# A nanobody against a Bacillales DNA replication protein

We begin with a 114-residue nanobody, modelled against a patch of helices and loops on a DNA replication protein from Bacillales.

The starting nanobody: QVQLQESGGGLVQAGGSLRLSCAASGSDSSIDTMGWYRQAPGKQREFVAISRGSYTKYAGSVKGRFTISRDNAKNTVYLQMNSLEPEDTAVYYCNVRIDGDNYWGQGTQVTVSA

The target, possibly one domain of the protein: MISSILDLSNHFECAQGCVDGFILDGWTARECVCQQQRRLNARLQHAMIPEEFERATFAQYRTETSVQANMLKCMQRYLNQFAELLPQQQNGFGFMAAYGESRLRELKGAARAQAKAQHNNFGLGKTHLQIAAAKELIRRGFAVFCISDVAFMDELSRARAYNDDGVAVSRLLESAIRSDVLVWDDIGKAKPSDYRLDMYYQIINERYKAKRPIIFSSNEDSETLSERIGDAAASRLLGMARGNTFTVEGKDFRLTGGERA

The predicted pose of the binder on its target:
């Protein structure tokens, strides 16, 4: 039993004196007992978990409101059912807004202030829950890849400009398409472009066809998400998460400093 | 062109045992995730067992009675079913993931008589 397998630190040194997880015996090699920990560390490194969330766990998630308690419960239930869902088309999970952020940006003055007070969905800790889920799935042996929408779309745009016959773009897409689980934080946040709409469709459609789950969050609602990432991509993403897409609202934590505390 | 061949089903009296096998062929890659699912007449397909690396999970209704295992040399997954009960009667399906792609077997019938 590997009792420290949940450490998930990026650093590991084997006490057995093996060579990269193998014990050499003449012309043959056998796996060292540490090889499972090495594979776990590799999955952690490939997951691209942001530094500020390295210690995110379900135990550390704040459940000061019923909304937060329900969000935690829904994510934990999804993970408990993950094995049942995995081979199905409807194997995804999502947090969405009841009133999309794009709608707020179209309002001005008092109307915007009123809508923002009524439909606040910021500060609920969706990212914390997504990373906690990613770490649990990594512990179970799944390859998880985590992306933030703006950062990833910016990275795709930069990679497009490389003079490398598309190798960098292909590598980024392969990571997002072929991971066992894709965790997509704040999808729909990036400014739309024809290129980005194509990238959303390519990633989501390929995962949809292969039944590779996406755990996503968005500050958009179903209509505004379609406008941000494209109708076909949004339809497939939401279809994959049918039965596990949860509309959330909470108070803006930055505006009031707490539970709206 | 991955192909799955399930075997080991049949008729057995309550309290008996069966061992299901699922052999994967047509791929150079090893199985990443393996699982067993079952579907009784008129019911939805339900989860039985999953294995990935050292992680194993069973449905509550079969825990302690069923054991999932694999033989990597044969690229074959097994389900040992002990203490069978009539409610275990179903078509049992093997599901494997190879390089992230999802494959289903044809199903094998298990019938447990009282």
């Amino acid at each position: 039993m590997i009792s420290s397998i949940l450490d998930l630190s990026n650093h590991f040194e084997c006490a057995q004196g093996c060579v990269d997880g193998f014990i050499l015996d003449g012309w043959t090699a056998r796996e060292c007992v540490c090889q499972q920990q090495r594979r776990l560390n590799a999955r952690l490194q490939h997951a691209m978990i942001p530094e500020e969330f390295e210690r995110a766990t379900f135990a550390q998630y704040r459940t000061e409101t019923s909304v937060q308690a329900n969000m935690l419960k829904c994510m934990q239930r999804y993970l408990n059912q993950f094995a049942e869902l995995l081979p199905q088309q409807q194997n995804g999970f999502g947090f969405m807004a009841a009133y999309g952020e794009s709608r707020l940006r179209e309002l001005k003055g008092a109307a915007r202030a009123q809508a923002k007070a009524q439909h606040n969905n910021f500060g609920l800790g969706k990212t914390h829950l997504q990373i906690a889920a990613a770490k649990e799935l990594i512990r179970r042996g799944f390859a998880v890849f985590c992306i933030s929408d703006v950062a990833f779309m910016d990275e795709l745009s930069r990679a497009r400009a490389y003079n490398d016959d598309g190798v960098a773009v292909s590598r980024l897409l392969e990571s997002a398409i072929r991971s066992d689980v894709l965790v997509w934080d704040d999808i729909g946040k990036a400014k739309p472009s024809d290129y980005r709409l194509d990238m959303y469709y390519q990633i989501i459609n390929e995962r949809y066809k292969a039944k590779r789950p996406i755990i996503f969050s968005s500050n958009e609602d179903s209509e505004t998400l379609s406008e941000r990432i494209g109708d076909a991509a949004a339809s497939r993403l939401l279809g994959m998460a049918r039965g596990n897409t949860f509309t959330v609202e909470g108070k803006d934590f930055r505006l009031t400093g707490g539970e709206r505390a | 062109q991955v192909q799955l061949q399930e075997s080991g089903g049949g008729l057995v009296q309550a309290g008996g045992s069966l061992r299901l096998s699922c052999a994967a062929s047509g791929s150079d890659s090893s199985i990443d995730t393996m699982g067993w699912y079952r579907q009784a007449p008129g019911k939805q397909r339900e989860f039985v067992a999953i294995s990935r690396g050292s992680y194993t999970k069973y449905a509550g209704s079969v825990k302690g009675r069923f054991t999932i295992s694999r033989d990597n040399a044969k690229n074959t997954v097994y389900l040992q079913m002990n203490s069978l009960e009539p409610e275990d009667t179903a078509v049992y399906y093997c599901n494997v993931r190879i390089d992230g792609d999802n494959y289903w077997g044809q199903g094998t019938q298990v019938t447990v008589s009282a």

All structures and binding outcomes here were computed, so experiments might disagree. Numbering runs sequentially along each chain, with no antibody scheme.

The nanobody's framework residues Tyr37, Phe47 and Trp104 covered the target's Ala83, Glu84 and Pro87. From CDR2, Arg52 lay against target Gly141 and Phe142 and formed a salt bridge with Asp180. CDR3 reached the target's Leu86, Pro87 and Arg212.

## The CDR2 and CDR3 loops

The first candidate had aspartate in place of Ser54 in CDR2 and glutamine in place of Asn102 in CDR3, and the predicted verdict was favorable. Asp54 kept the hydrogen bond to target Gln36 and added packing there, while Gln102 stayed against target Pro87. Elsewhere, binder Arg97 gained a hydrogen bond to target Ala210, and binder Asp99 lost one to target Arg212. Neither swap could take sole credit, and both entered the working design.

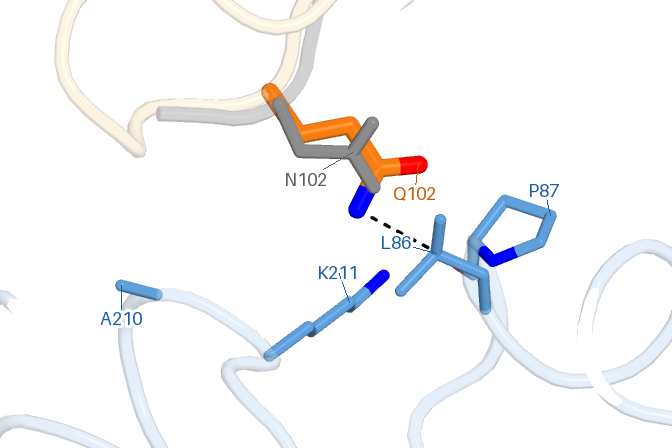
Glutamine (orange) in place of Asn102 (gray), with target Leu86, Pro87, Ala210 and Lys211 in blue. Each close-up shows one of several predicted models, with close polar atoms joined by dashes; only those that persist from model to model count as bonds in the text.

A candidate with lysine in place of Arg52, tyrosine in place of Asp99 and leucine in place of Gly100 was predicted to perform far worse than the working design. It had no reliable pose, leaving the cause open. The swaps had put at risk Arg52's salt bridge and the backbone hydrogen bonds from the two CDR3 residues to target Arg178 and Arg212.

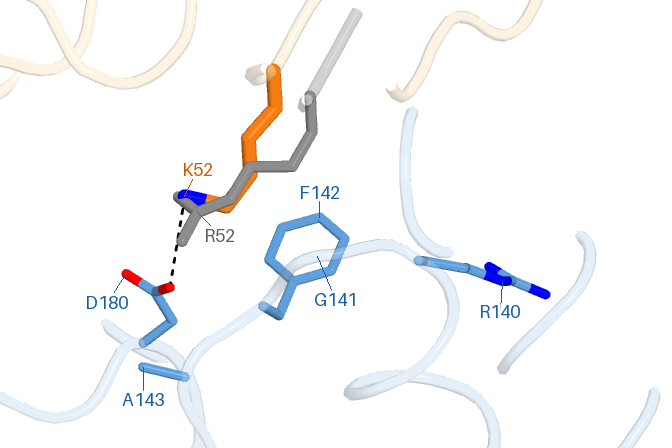
Lysine in place of Arg52, with target Gly141, Phe142 and Asp180.

Once leucine alone stood in place of Arg52, the nanobody became a far weaker predicted binder. Leucine still touched target Gly141 and Phe142, but lost the hydrogen bond to the Gly141 backbone and the salt bridge to Asp180. Binder Arg97 also let go of target Ala210. Packing alone was apparently not enough here.

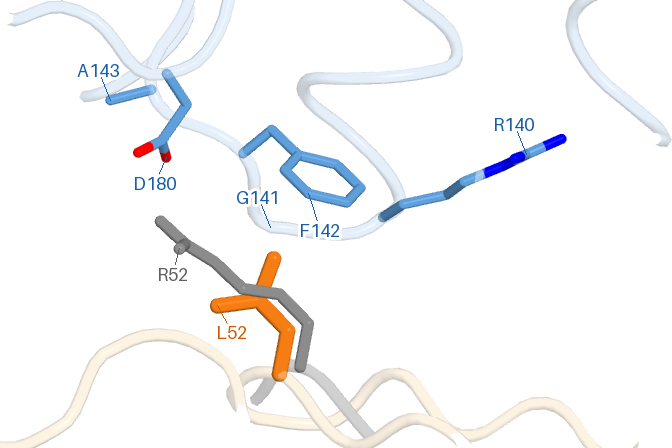
Leucine in place of Arg52, with target Gly141, Phe142 and Asp180.

The expected affinity of a candidate with threonine in place of Arg97 sank far below the working design's. This CDR3 arginine had rested on target Leu86 and hydrogen-bonded to the backbone of Leu86, Ala210 and Lys211. The candidate could not be placed with confidence, but threonine was probably too short to span those partners.

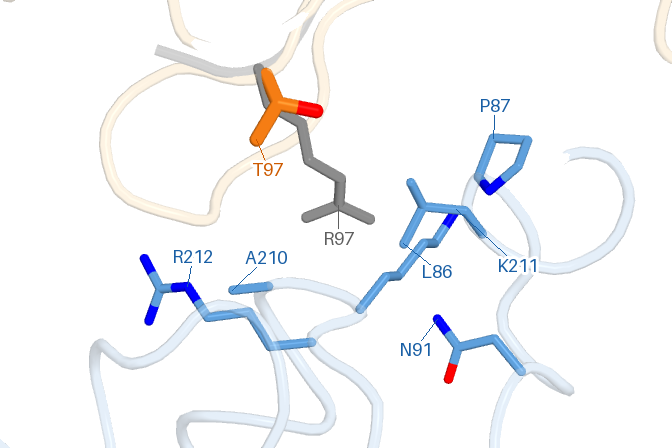
Threonine in place of Arg97, laid onto the earlier pose, with target Leu86, Ala210 and Lys211.

For the nanobody carrying glutamate in place of Tyr55, modelled association was strongly disfavored. The CDR2 tyrosine had leaned on target Arg140, and no dependable pose emerged after the swap. Opposite charges might look like a natural match, yet in this version of the binder the acid did not appear to make up for the ring.

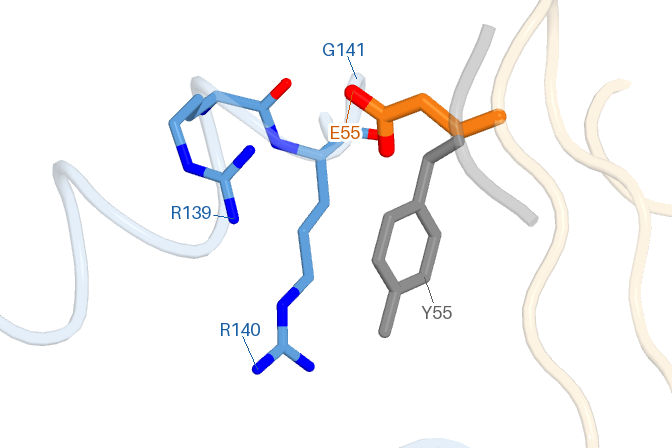
Glutamate in place of Tyr55, laid onto the earlier pose, with target Arg139, Arg140 and Gly141.

For arginine in place of Lys57, alanine in place of Asn95 and aspartate in place of Gly100, the computed verdict was very unfavorable. In CDR2, Lys57 had hydrogen-bonded to the backbone of target Asn80. In CDR3, Asn95 had only grazed target Pro87, and Gly100's backbone had bonded to target Arg212. Replacing glycine may have strained the loop, but with three swaps and an uncertain pose, blame could not be assigned.

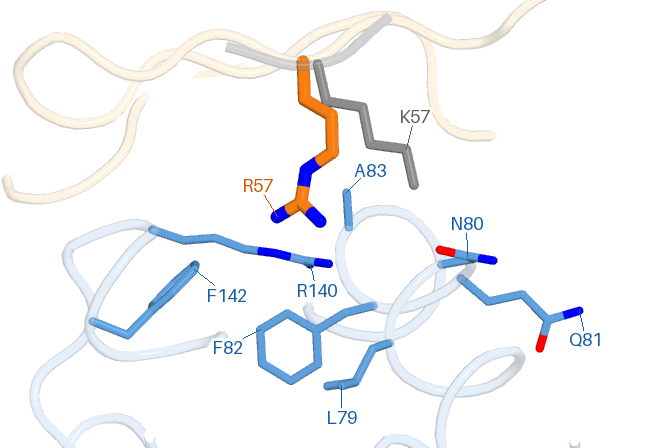
Arginine in place of Lys57, laid onto the earlier pose, with target Asn80, Ala83 and Arg140.

The candidate with asparagine in place of Asp99 performed better than the working design in the prediction, and the swap was kept. Both residues made the same backbone hydrogen bond to target Arg178, so the contacts did not explain why a neutral amide outdid the acid.

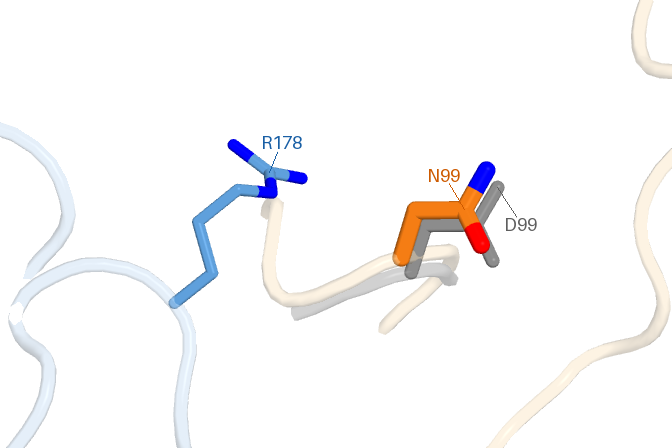
Asparagine in place of Asp99, with target Arg178.

## Around the target's Ala83, Pro87 and Phe142

With tryptophan in place of Ile50 in CDR2, predicted affinity fell sharply. Isoleucine had touched target Ala83, and tryptophan reached Leu86 and Phe142 as well, but binder Arg97 lost its own packing on Leu86. The bulky ring may have crowded a useful neighbor, so touching more of the target need not mean fitting it better.

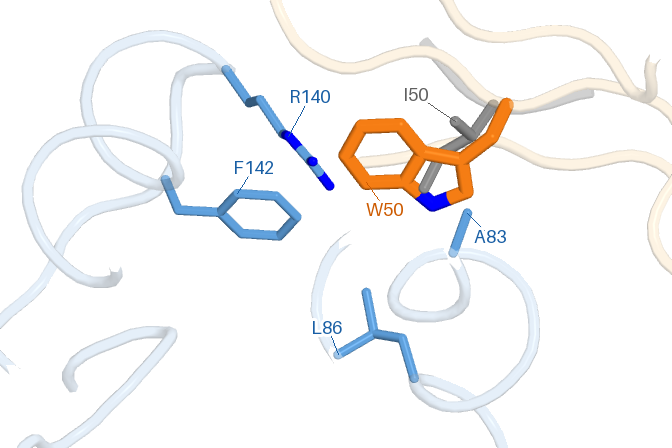
Tryptophan in place of Ile50, with target Ala83, Leu86 and Phe142.

Once it had tryptophan in place of Tyr55 and asparagine back in place of Gln102, the nanobody was expected to bind much more weakly. No trustworthy pose remained. Tyr55 had packed against target Arg140, while Gln102 by then both touched target Pro87 and hydrogen-bonded to its backbone. The larger ring, the shorter amide or both could have been responsible.

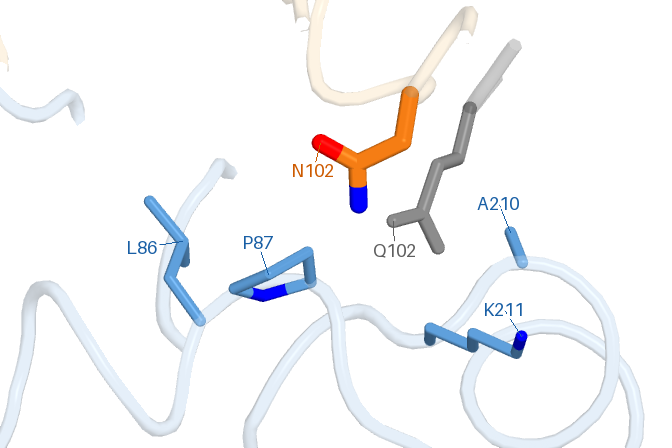
Asparagine in place of Gln102, with target Leu86 and Pro87.

Computed affinity for the candidate with methionine in place of Arg52 dropped far below the working design's, and its placement was uncertain. Methionine is long and flexible, but offered no charge for target Asp180 and no side-chain donor for the backbone of target Gly141, which plausibly explained the loss.

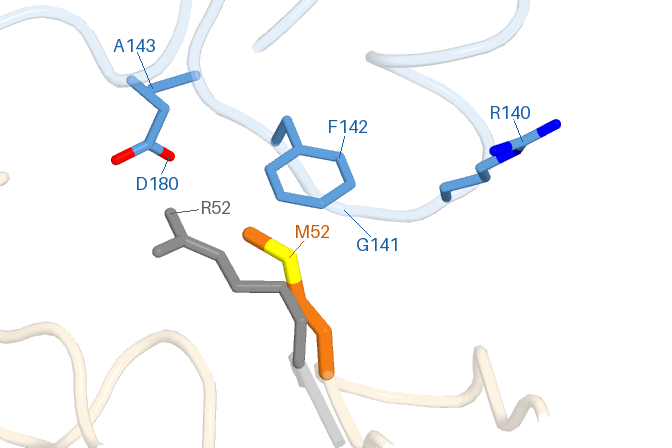
Methionine in place of Arg52, with target Gly141, Phe142 and Asp180.

For the nanobody with glycine in place of Arg52, predicted association was heavily disfavored. The side chain that had met target Gly141, Phe142 and Asp180 was gone entirely, and no convincing pose was found. Together, the swaps here suggested a need for arginine's combination of reach, charge and hydrogen bonding.

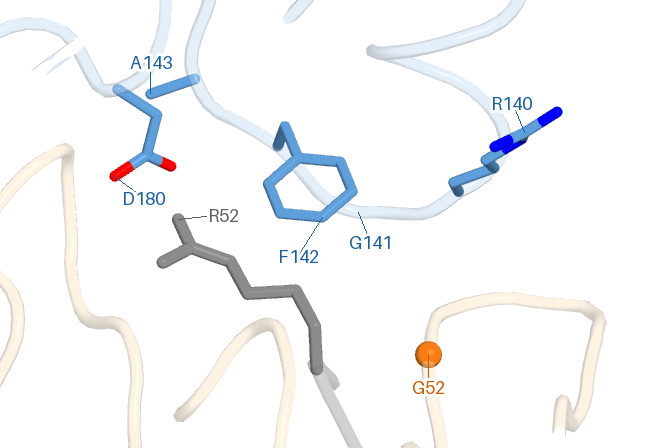
Glycine in place of Arg52, with target Gly141, Phe142 and Asp180.

## CDR2 and the neighboring target helices

Looking at aspartate in place of Lys57, the modelled verdict was favorable, and the swap joined the working design. The hydrogen bond to target Asn80 disappeared, and aspartate made no lasting contact, so direct interactions did not account for the gain. A more negative binder may simply have suited this arginine-rich site.

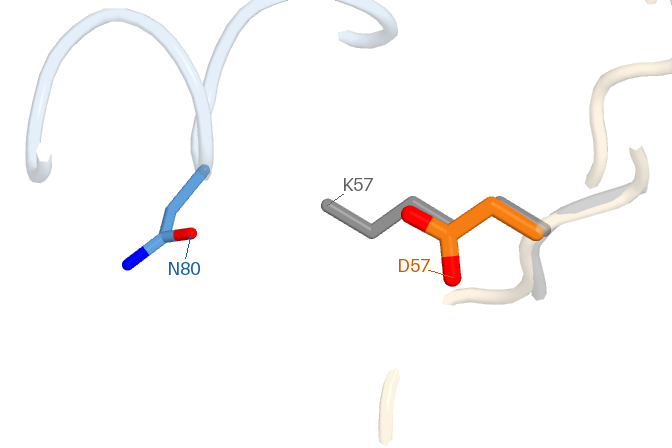
Aspartate in place of Lys57, with target Asn80.

A candidate with threonine in place of Asp54 and leucine in place of Arg97 was predicted to fare far worse than the working design. Asp54 had packed against target Gln36 and by then formed a salt bridge with target Arg39, whereas threonine found no steady partner. Leucine could not supply Arg97's hydrogen bonds and, in a shifted pose, lay against target Ala161. Binder Gln102 also lost its bond to target Pro87. Either swap could have contributed, though the result echoed the earlier loss of Arg97.

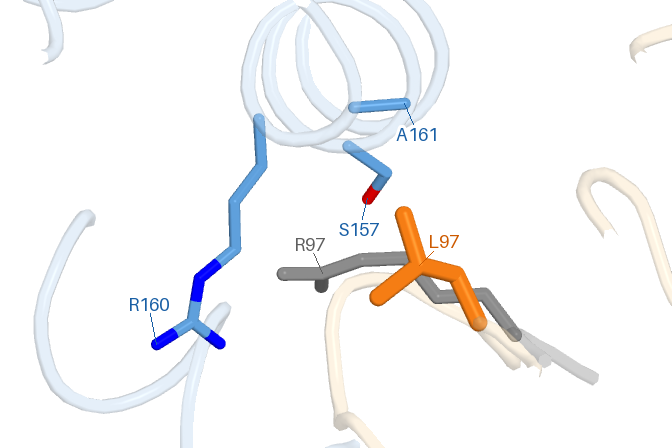
Leucine in place of Arg97, with the old binder laid onto the new pose beside target Ser157, Arg160 and Ala161.

Once it carried glycine in place of Ser29, aspartate in place of Gly53 and glutamate in place of Tyr55, the nanobody became a tighter predicted binder, and all three swaps were kept. Position 29, in CDR1, made no steady contact before or after. Where Gly53 had lacked a partner, Asp53 met target Arg39, Arg43 and Gly141, forming a salt bridge with Arg43. Glu55 retained the packing on target Arg140, added Gln36 and Gly141, and hydrogen-bonded to Gln36.

Binder Ile50 and Asp54 gained packing on target Phe142 and Arg39, respectively, although Arg52 lost its hydrogen bond to target Gly141 and Arg97 its packing on target Leu86. Remember that Glu55 had fared badly alone. Perhaps Asp53, or the swaps adopted in between, seated the loop so that glutamate became useful, but no candidate isolated that effect.

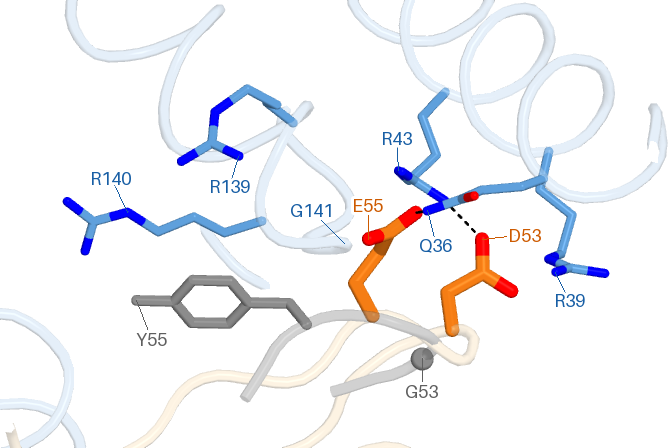
Glutamate in place of Tyr55 and aspartate in place of Gly53, with target Gln36, Arg39, Arg43 and Arg140.

## The whole interface

That candidate was the best overall, with a confident modelled interface and far better predicted binding than the start. Its new residues were Gly29, Asp53, Asp54, Glu55, Asp57, Asn99 and Gln102.

Its sequence: QVQLQESGGGLVQAGGSLRLSCAASGSDGSIDTMGWYRQAPGKQREFVAISRDDETDYAGSVKGRFTISRDNAKNTVYLQMNSLEPEDTAVYYCNVRINGDQYWGQGTQVTVSA

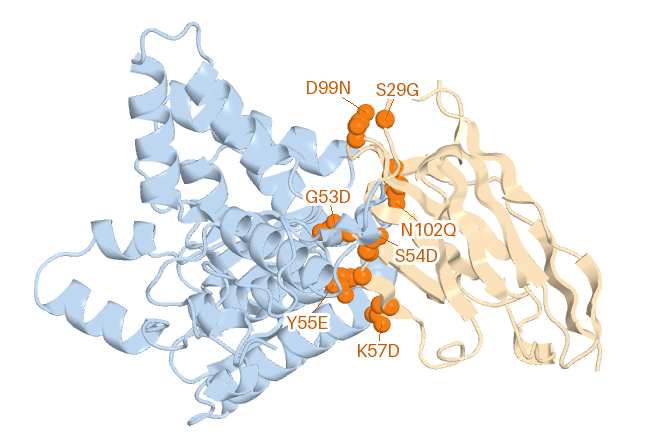
The final complex, with the target pale blue, the binder pale orange and side chains that differ from the start as orange spheres.

So what did this target want from a binder? The predictions favored two arginine anchors: Arg52 against target Phe142 and Asp180, and Arg97 bonded to the backbone of target Leu86, Ala210 and Lys211. They favored an acidic run at binder positions 53 to 55, facing target Gln36, Arg39, Arg43 and Arg140, along with aspartate at 57 and asparagine at 99. The best design also kept its framework aromatics over the target's Ala83 to Pro87 stretch, Gln102 on target Pro87, and Gly100 and Asp101 at target Arg212.

The predictions argued against replacing either anchor, putting a bulky ring at binder position 50, or introducing glutamate at 55 without the swaps that accompanied it.